Interviewer: What is the target, and where does the binder sit?

Designer: It is the cyanobacterial chromophore lyase CpcS/CpeS. A nanobody sits against its beta strands and neighbouring loops. All structures and binding effects here are computed, not measured.

Interviewer: The target sequence is: MSDTPAFPPEEIGAFLRFCAGEWMSLRSEFALGEAEAAGHEAGEGDEWHSSERGELVVTFLEPAAGHGPGGLRVGPRNSPQRELHFSSDGRFSSGAAGTPAEATLLEGEWELWPDGSLELRLQQEGREVRERIWFTKPNLRLRSTVERQGDGSPERASFSSEIRRVSRPAAGS

The starting nanobody is: QLQLVESGGGLVQAGGSMRLSCAASRNIRNLVMGWHRQAPGKQRELVAKIYKTSTDYADSVKGRFTISRDNTKNTVYLQMNSLKVEDTAVYYCAALDLYEMTYYWGQGTQVTVSS

Structure prediction before any mutation:
């Protein structure tokens, strides 16, 4: 009874380990800027909305020499993967697996909030992206992403709903 | 989720020109698109990148290479002029998706510049 890990995860290492799994993901994107919305042509799907479904494989990466929170390798099955590496000082890096670090790394900040959500913050090219990641159930993960222009006005948003696949094969399947 | 397919590579004589293309499987309007290259025995390096209308180039190619994009075709181009033997490499298309906080990579296309 008392050996069951607390839900939701309450520290970054536990949060990252909880992310591991195979997920069915539905991502919806929303154009929020005037130029983005006005750029859609009639009949080209929703003028301000699009959706994408896919599979996502997430693997927990043990921290180097056992120090720090660790990382994640993320991507569709049988496709190039990306890796996130987290530091205890609230920074993270992200890049494609197997590529030169200085050519492909993005760096930002992370924060695990008291409500159990992980926030990733990144500034690039005068814009800011904030992503929140949280679990509403052990097998249901949500991600919300907002991109803002330099003046703070929202440009785009996305929302992903991800359901963990039940393990198979079971023994003797 | 995002597939990139390069084309246009091959053999060219020094001083010549070549254009590479990178077709994306979805809308690239809000992505940072770029070209990287990897010469034998060397690390992969950024050559050029474009975000909307903003461009940036490696010093070694400034004035010779031009990156451009056509959002209606989901395609990015690299026009390479005044090619040198030192430009010989595998050229990779890359896309930065800030929502995924990572780059997507194409398979690469070989460019060989002969003297």
């Amino acid at each position: 009874m008392s050996d069951t890990p607390a839900f939701p995860p309450e520290e970054i290492g536990a949060f990252l380990r909880f992310c591991a799994g195979e997920w069915m993901s539905l991502r919806s994107e929303f154009a929020l800027g005037e130029a983005e919305a006005a750029g859609h042509e009639a009949g080209e799907g929703d003028e301000w909305h699009s959706s994408e479904r896919g599979e996502l494989v997430v693997t927990f990466l043990e921290p180097a020499a056992g120090h720090g929170p660790g990382g994640l390798r993320v991507g569709p099955r049988n496709s190039p993967q990306r890796e996130l590496h987290f530091s205890s000082d609230g920074r993270f890096s992200s890049g494609a697996a197997g590529t030169p670090a200085e050519a492909t790394l993005l760096e930002g900040e992370w924060e695990l909030w008291p409500d159990g959500s992980l926030e990733l913050r990144l500034q690039q090219e005068g814009r800011e992206v904030r992503e929140r990641i949280w679990f509403t159930k052990p097998n249901l993960r949500l991600r919300s992403t907002v991109e803002r222009q330099g003046d703070g006005s929202p440009e785009r948003a996305s929302f992903s709903s991800e359901i963990r696949r039940v393990s198979r094969p079971a023994a003797g399947s | 989720q995002l597939q990139l397919v390069e084309s246009g590579g091959g053999l060219v004589q020094a001083g010549g020109s070549m254009r590479l293309s990178c077709a994306a499987s979805r809308n690239i309007r809000n992505l940072v698109m770029g070209w990287h290259r990897q010469a034998p025995g060397k690390q992969r390096e950024l050559v050029a990148k474009i975000y909307k209308t903003s461009t940036d180039y490696a010093d070694s190619v400034k004035g010779r290479f031009t990156i451009s994009r056509d959002n209606t075709k989901n395609t990015v181009y690299l026009q390479m002029n005044s090619l040198k033997v030192e430009d010989t490499a595998v050229y990779y298309c890359a896309a930065l998706d800030l929502y995924e906080m990572t780059y997507y990579w194409g398979q690469g296309t070989q460019v060989t510049v002969s003297s």

Numbering runs sequentially along each chain, without an antibody scheme. Each variant is built on and compared with the template, the best design so far. Gain, loss or no change from serine 54 to leucine?

Designer: Ser54, in the binder's CDR2 loop, only grazes target Glu125. Essentially no change is predicted, so the template stays. The variant's placement is uncertain, leaving no contacts to interpret.

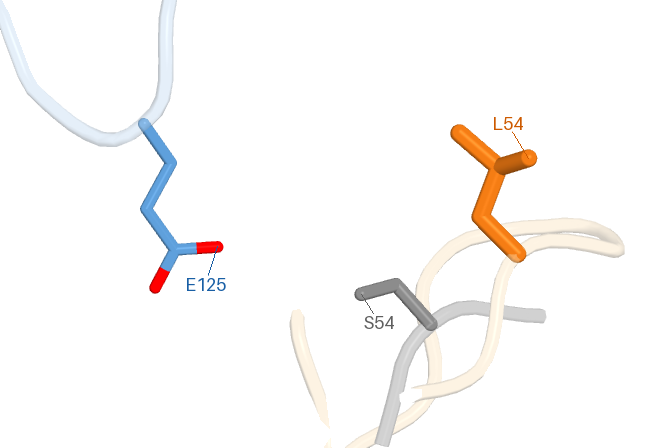
Serine 54 to leucine near Glu125, with the old side chain gray, the new one orange and target residues blue. Here and below, any dashes link polar atoms that lie close in one sampled model; the text goes by what most predictions agree on, which may be fewer bonds.

Interviewer: Up, down or flat: binding after leucine 98 to aspartate and methionine 101 to threonine?

Designer: In CDR3, Leu98 rests on target Val129, while Met101 contacts target Phe92 and Leu120 and makes a backbone hydrogen bond to Ser94. Predicted binding is down. No reliable pose emerges, but losing two hydrophobic side chains from a greasy patch is a plausible cause.

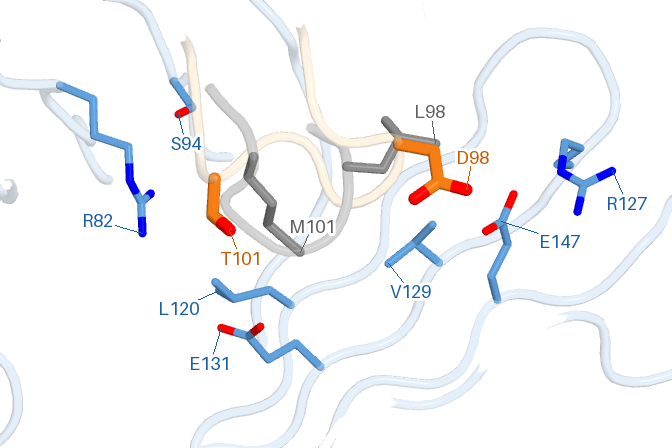
Leucine 98 to aspartate and methionine 101 to threonine, overlaid on the template's pose near target Leu120 and Val129.

Interviewer: Give me a call on tyrosine 51 to leucine with lysine 52 to isoleucine: keep, cut or indifferent?

Designer: In CDR2, Tyr51 lies against target Arg127 and hydrogen bonds to it, and Lys52 forms a salt bridge with target Glu155. Cut; modelled binding worsens. The pose is uncertain, though neither new side chain could supply those polar interactions.

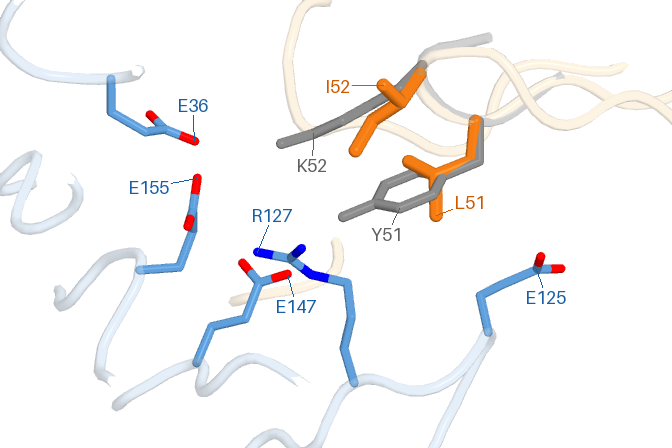
Tyrosine 51 to leucine and lysine 52 to isoleucine, overlaid on the template's pose near target Arg127 and Glu155.

Interviewer: What is the net effect of threonine 102 to glycine with tyrosine 103 to alanine?

Designer: These CDR3 residues touch target Arg82 and Thr104, respectively. No net effect is predicted, and the template stays. The binder shifts, bringing its Ala103 against target Arg82 and Ala96. Its Met101 loses target Leu120, but new hydrogen bonds to the target backbone may compensate.

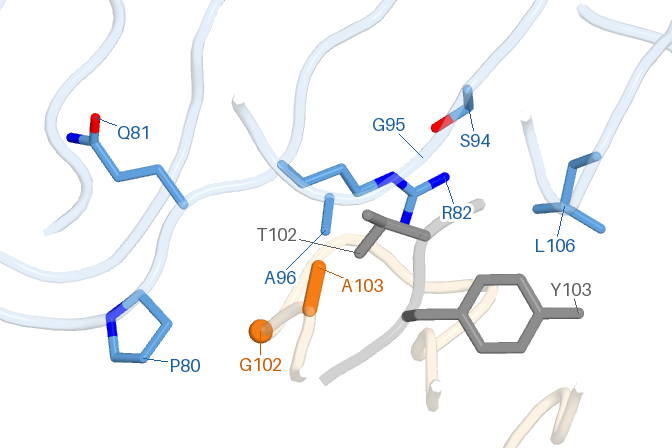
Threonine 102 to glycine and tyrosine 103 to alanine near target Pro80, Arg82 and Ala96.

Interviewer: Does tyrosine 99 to leucine improve complementarity?

Designer: Tyr99, in CDR3, contacts target Arg27, Thr145, Arg156, Ala157 and Ser158. Yes, predicted binding improves greatly, and this becomes the template. Leucine trades target Arg27 for Glu29 and Val146, and binder Leu98 reaches target Glu147, although binder Arg29 loses its salt bridge. The smaller side chain probably seats better against these strands.

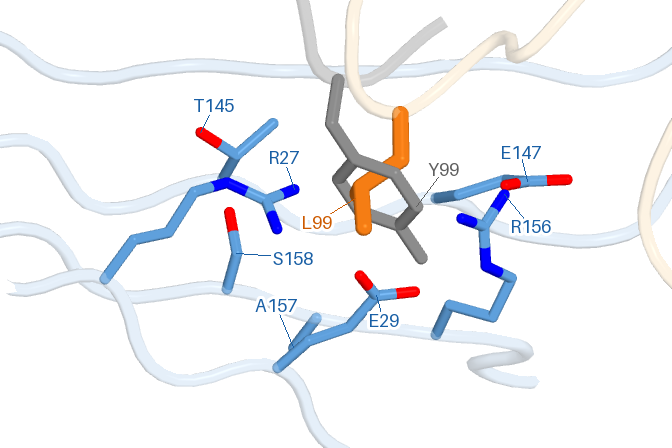
Tyrosine 99 to leucine near target Glu29, Thr145 and Arg156.

Interviewer: Gain, loss or no change from arginine 29 to asparagine with methionine 101 to leucine?

Designer: Arg29, in CDR1, now just brushes target Glu36, while Met101 nestles among target Phe92, Leu120, Leu122 and Val129. A predicted loss. Asn29 has no lasting contact, and Leu101 keeps only Leu122 of those four, adding target Leu106. Branched leucine may fit that pocket less well, but neither replacement is isolated.

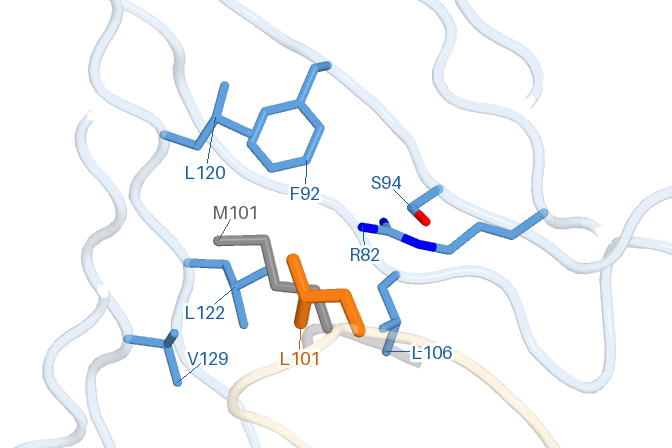
Methionine 101 to leucine near target Phe92, Leu106 and Leu122.

Interviewer: Up, down or flat after leucine 96 to glycine?

Designer: Leu96, in CDR3, leans on target Leu106. Down, in the prediction. Glycine makes no stable contact, and the binder's framework Trp105 loses target Thr104. Removing the side chain likely costs hydrophobic packing and loosens the loop.

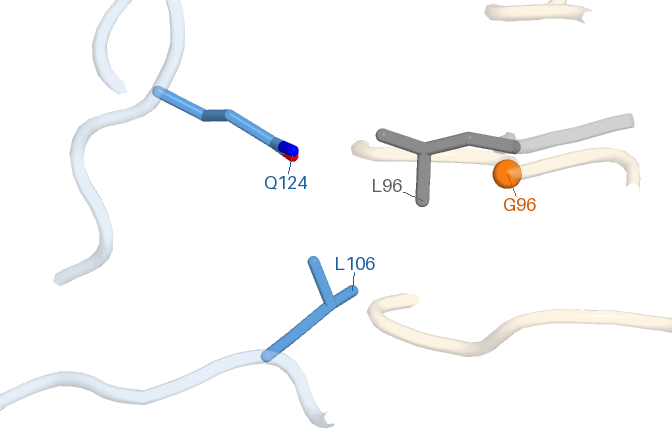
Leucine 96 to glycine near target Leu106 and Gln124.

Interviewer: Your call on methionine 101 to tyrosine: keep, cut or indifferent?

Designer: Met101 occupies that same hydrophobic pocket. Cut; computed binding worsens. Tyrosine hydrogen bonds to target Glu131 but loses Phe92 and Leu122, and binder Leu99 sheds some packing. The rigid ring seems to suit the pocket less than flexible methionine.

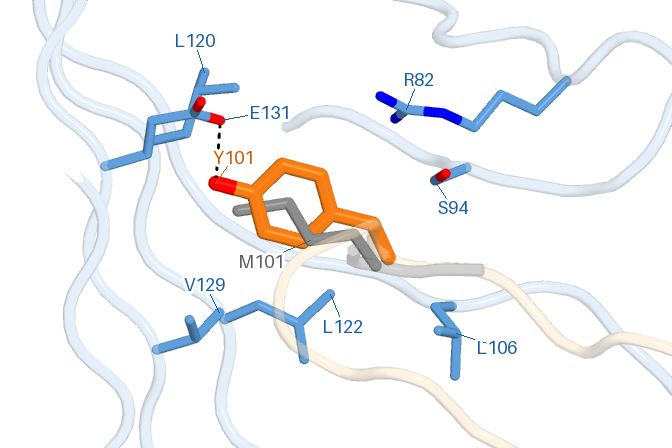
Methionine 101 to tyrosine near target Leu120, Val129 and Glu131.

Interviewer: What is the net effect of asparagine 30 to phenylalanine with tyrosine 104 to lysine?

Designer: Asn30, in CDR1, touches target Arg156; Tyr104, in CDR3, has no consistent partner. A net gain is predicted, and both replacements enter the template. Phe30 spreads across target Ala31, Glu155 and Arg156, and Lys104 hydrogen bonds to target Gln81. Either could account for the gain.

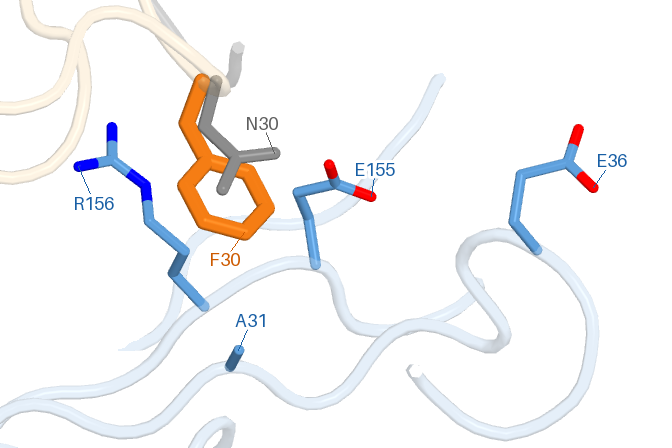
Asparagine 30 to phenylalanine near target Ala31, Glu155 and Arg156.

Interviewer: Does valine 32 to serine with threonine 102 to leucine improve the fit?

Designer: Val32, in CDR1, skims target Arg127, and Thr102 rests on target Arg82. Yes, modelled binding improves, and both carry forward. Ser32 hydrogen bonds to target Glu125, Leu102 covers target Ala96, and binder Leu99 gains a backbone hydrogen bond to target Glu147. Each replacement plausibly suits its partner's polarity, though their contributions cannot be separated.

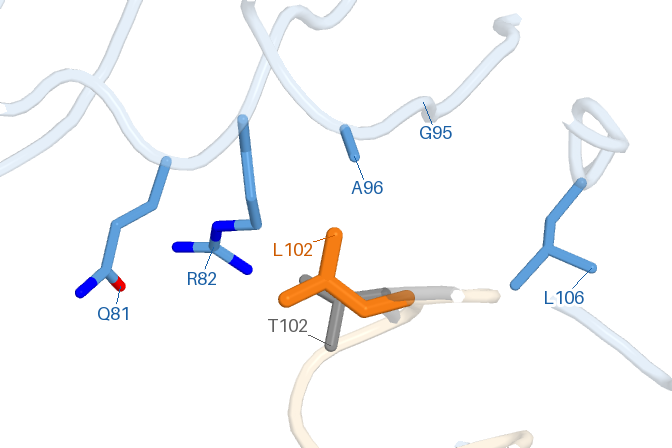
Threonine 102 to leucine near target Arg82 and Ala96.

Interviewer: Gain, loss or no change from tyrosine 51 to serine with glutamate 100 to tryptophan?

Designer: Tyr51 lies against target Arg127. Glu100, in CDR3, sits near the target's like-charged Glu29 but has a salt bridge to Arg27 and a backbone hydrogen bond to Arg82. A large predicted loss. The binder shifts, with Ser51 bonding to target Glu155 and Trp100 lodging among target Leu56, Leu72, Val74 and Ile133. That packing apparently cannot repay the interactions given up.

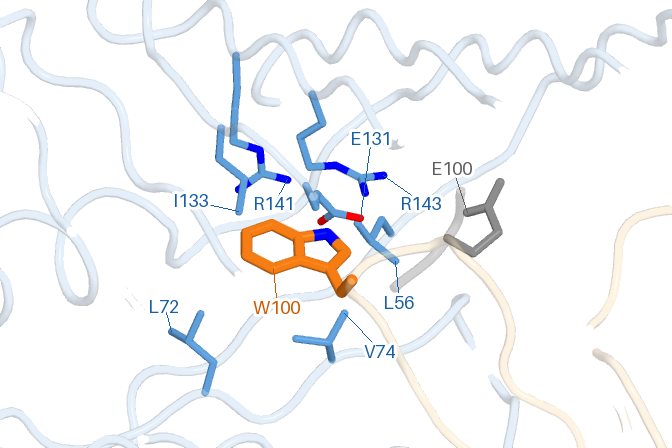
Glutamate 100 to tryptophan near target Leu56, Leu72 and Ile133, with the old binder overlaid on the new pose.

Interviewer: Up, down or flat after tyrosine 51 to asparagine and methionine 101 to leucine?

Designer: The old residues contact the target's Arg127 and hydrophobic pocket, respectively. Predicted binding is far down. Asn51 finds no steady partner, and Leu101 retains only target Val129 and the backbone bond to Ser94. Weakening both sites together may explain the size of the drop.

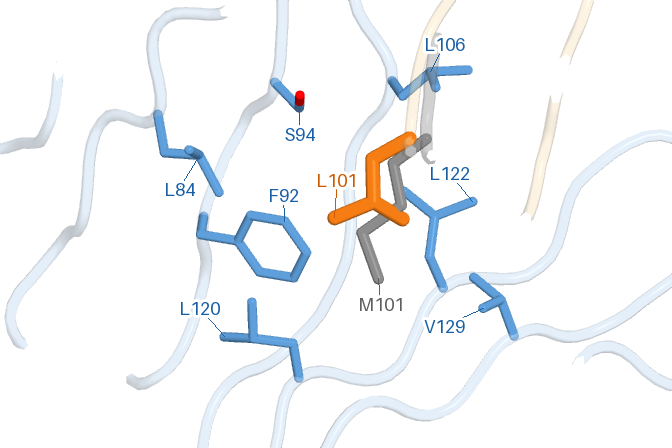
Methionine 101 to leucine near target Phe92, Ser94 and Val129.

Interviewer: Keep, cut or indifferent: lysine 52 to arginine with methionine 101 to leucine?

Designer: Lys52 pairs with target Glu155, and Met101 fills the pocket. Cut; binding is expected to worsen. Arg52 preserves the salt bridge, while Leu101 again loses target Phe92, Leu120 and Leu122, making leucine the likelier cause.

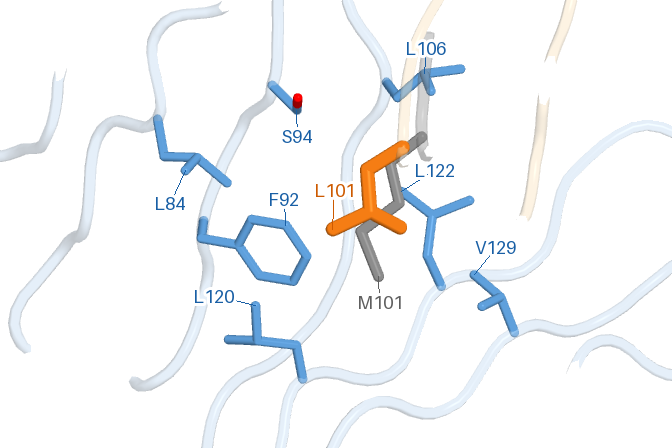
Methionine 101 to leucine near target Leu120, Leu122 and Val129.

Interviewer: What is the net effect of phenylalanine 30 to aspartate?

Designer: Phe30 contacts target Ala31, Glu36, Glu155 and Arg156. No net effect is predicted, so phenylalanine stays. Aspartate forms a salt bridge with target Arg156, perhaps offset by lost packing and repulsion from target Glu29, Glu36 and Glu155.

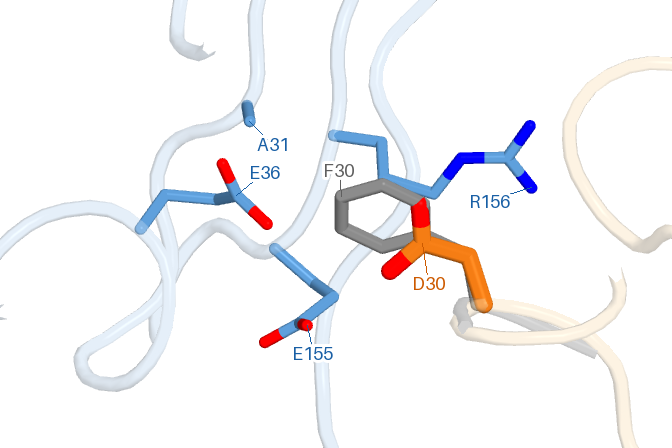
Phenylalanine 30 to aspartate near target Glu36, Glu155 and Arg156.

Interviewer: Does phenylalanine 30 to tryptophan with leucine 96 to valine improve complementarity?

Designer: Phe30 holds those same contacts, and Leu96 now touches target Leu106, Gln124 and Glu125. No, predicted binding worsens. Trp30 loses target Glu36, and Val96 keeps only target Leu106. Valine may be too short, echoing glycine there, although tryptophan could contribute.

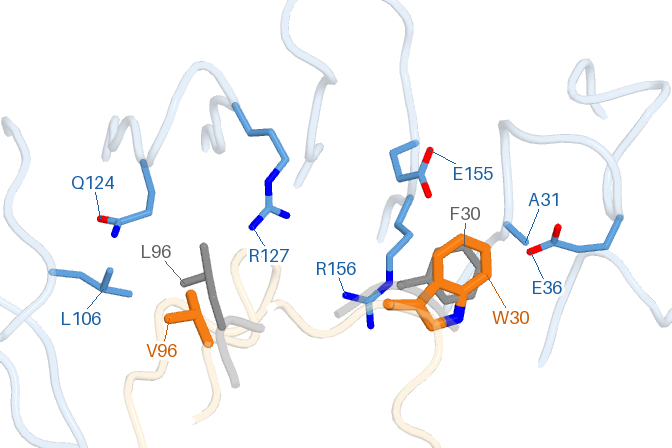
Phenylalanine 30 to tryptophan and leucine 96 to valine near target Glu36, Leu106 and Gln124.

Interviewer: Gain, loss or no change from tyrosine 51 to threonine with leucine 99 to valine?

Designer: Tyr51 meets target Arg127; Leu99 contacts target Glu29, Thr145, Arg156 and Ala157, with a backbone bond to Glu147. A large computed loss. Thr51 makes no lasting contact, and Val99 still touches target Glu147 but loses that bond, along with Glu29 and Ala157. Both shorter side chains may lack the reach.

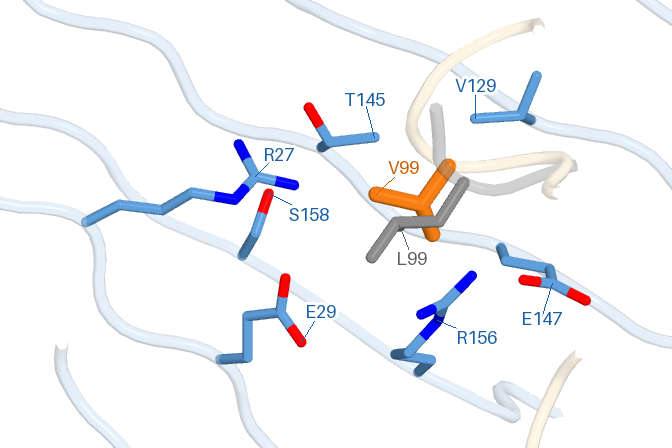
Leucine 99 to valine near target Thr145, Glu147 and Arg156.

Interviewer: Up, down or flat after arginine 29 to histidine?

Designer: In this template, Arg29 again has its salt bridge to target Glu36. Predicted binding is flat, so arginine stays. Histidine touches target Ala35 instead, suggesting that the bridge is dispensable.

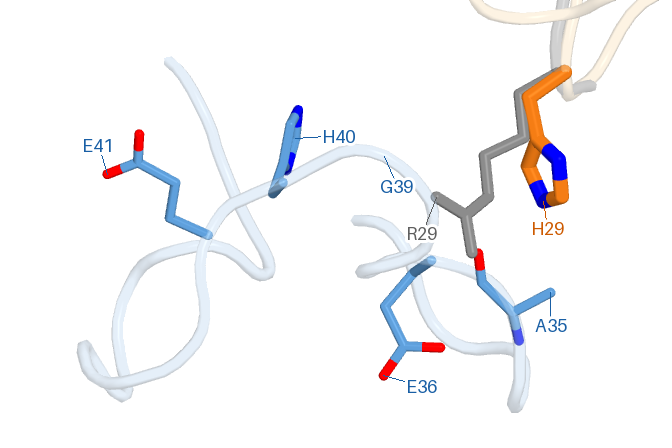
Arginine 29 to histidine near target Ala35 and Glu36.

Interviewer: Which design ranks best overall?

Designer: The one carrying Phe30, Ser32, Leu99, Leu102 and Lys104. Its interface is modelled with confidence, and its predicted binding is far better than the start's.

Its sequence is: QLQLVESGGGLVQAGGSMRLSCAASRNIRFLSMGWHRQAPGKQRELVAKIYKTSTDYADSVKGRFTISRDNTKNTVYLQMNSLKVEDTAVYYCAALDLLEMLYKWGQGTQVTVSS

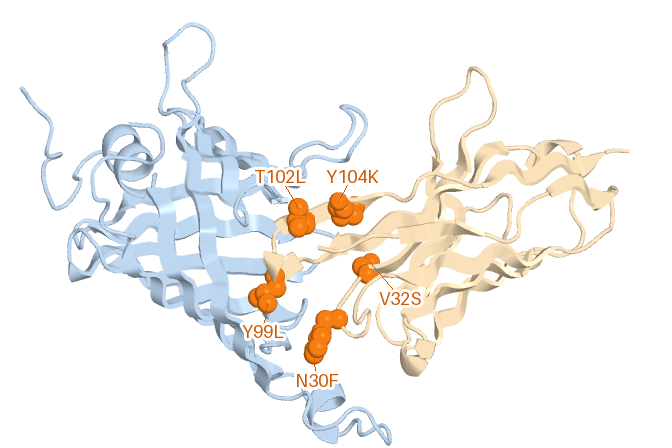
The final complex, with the target pale blue, the binder pale orange and side chains that differ from the start as orange spheres.

Interviewer: What does this target want from a binder?

Designer: The predictions favor a CDR3 with closely fitted hydrophobic side chains: Leu96 against target Leu106, Leu99 against target Thr145 and Arg156, and flexible Met101 among target Phe92, Leu120, Leu122 and Val129. Single replacements support each.

Paired replacements suggest, less firmly, keeping binder Leu98 on target Val129, Tyr51 on target Arg127 and Glu100 opposite target Arg27, with a positive residue at 52 facing target Glu155. They also favor binder Ser32 with Leu102, and Phe30 with Lys104. Binder positions 29, 30 and 54 tolerate some change, as do 102 and 103 together.

The predictions argue against shortening the binder's Leu96, placing tyrosine at 99 or 101, and combinations that remove its Tyr51 or Met101.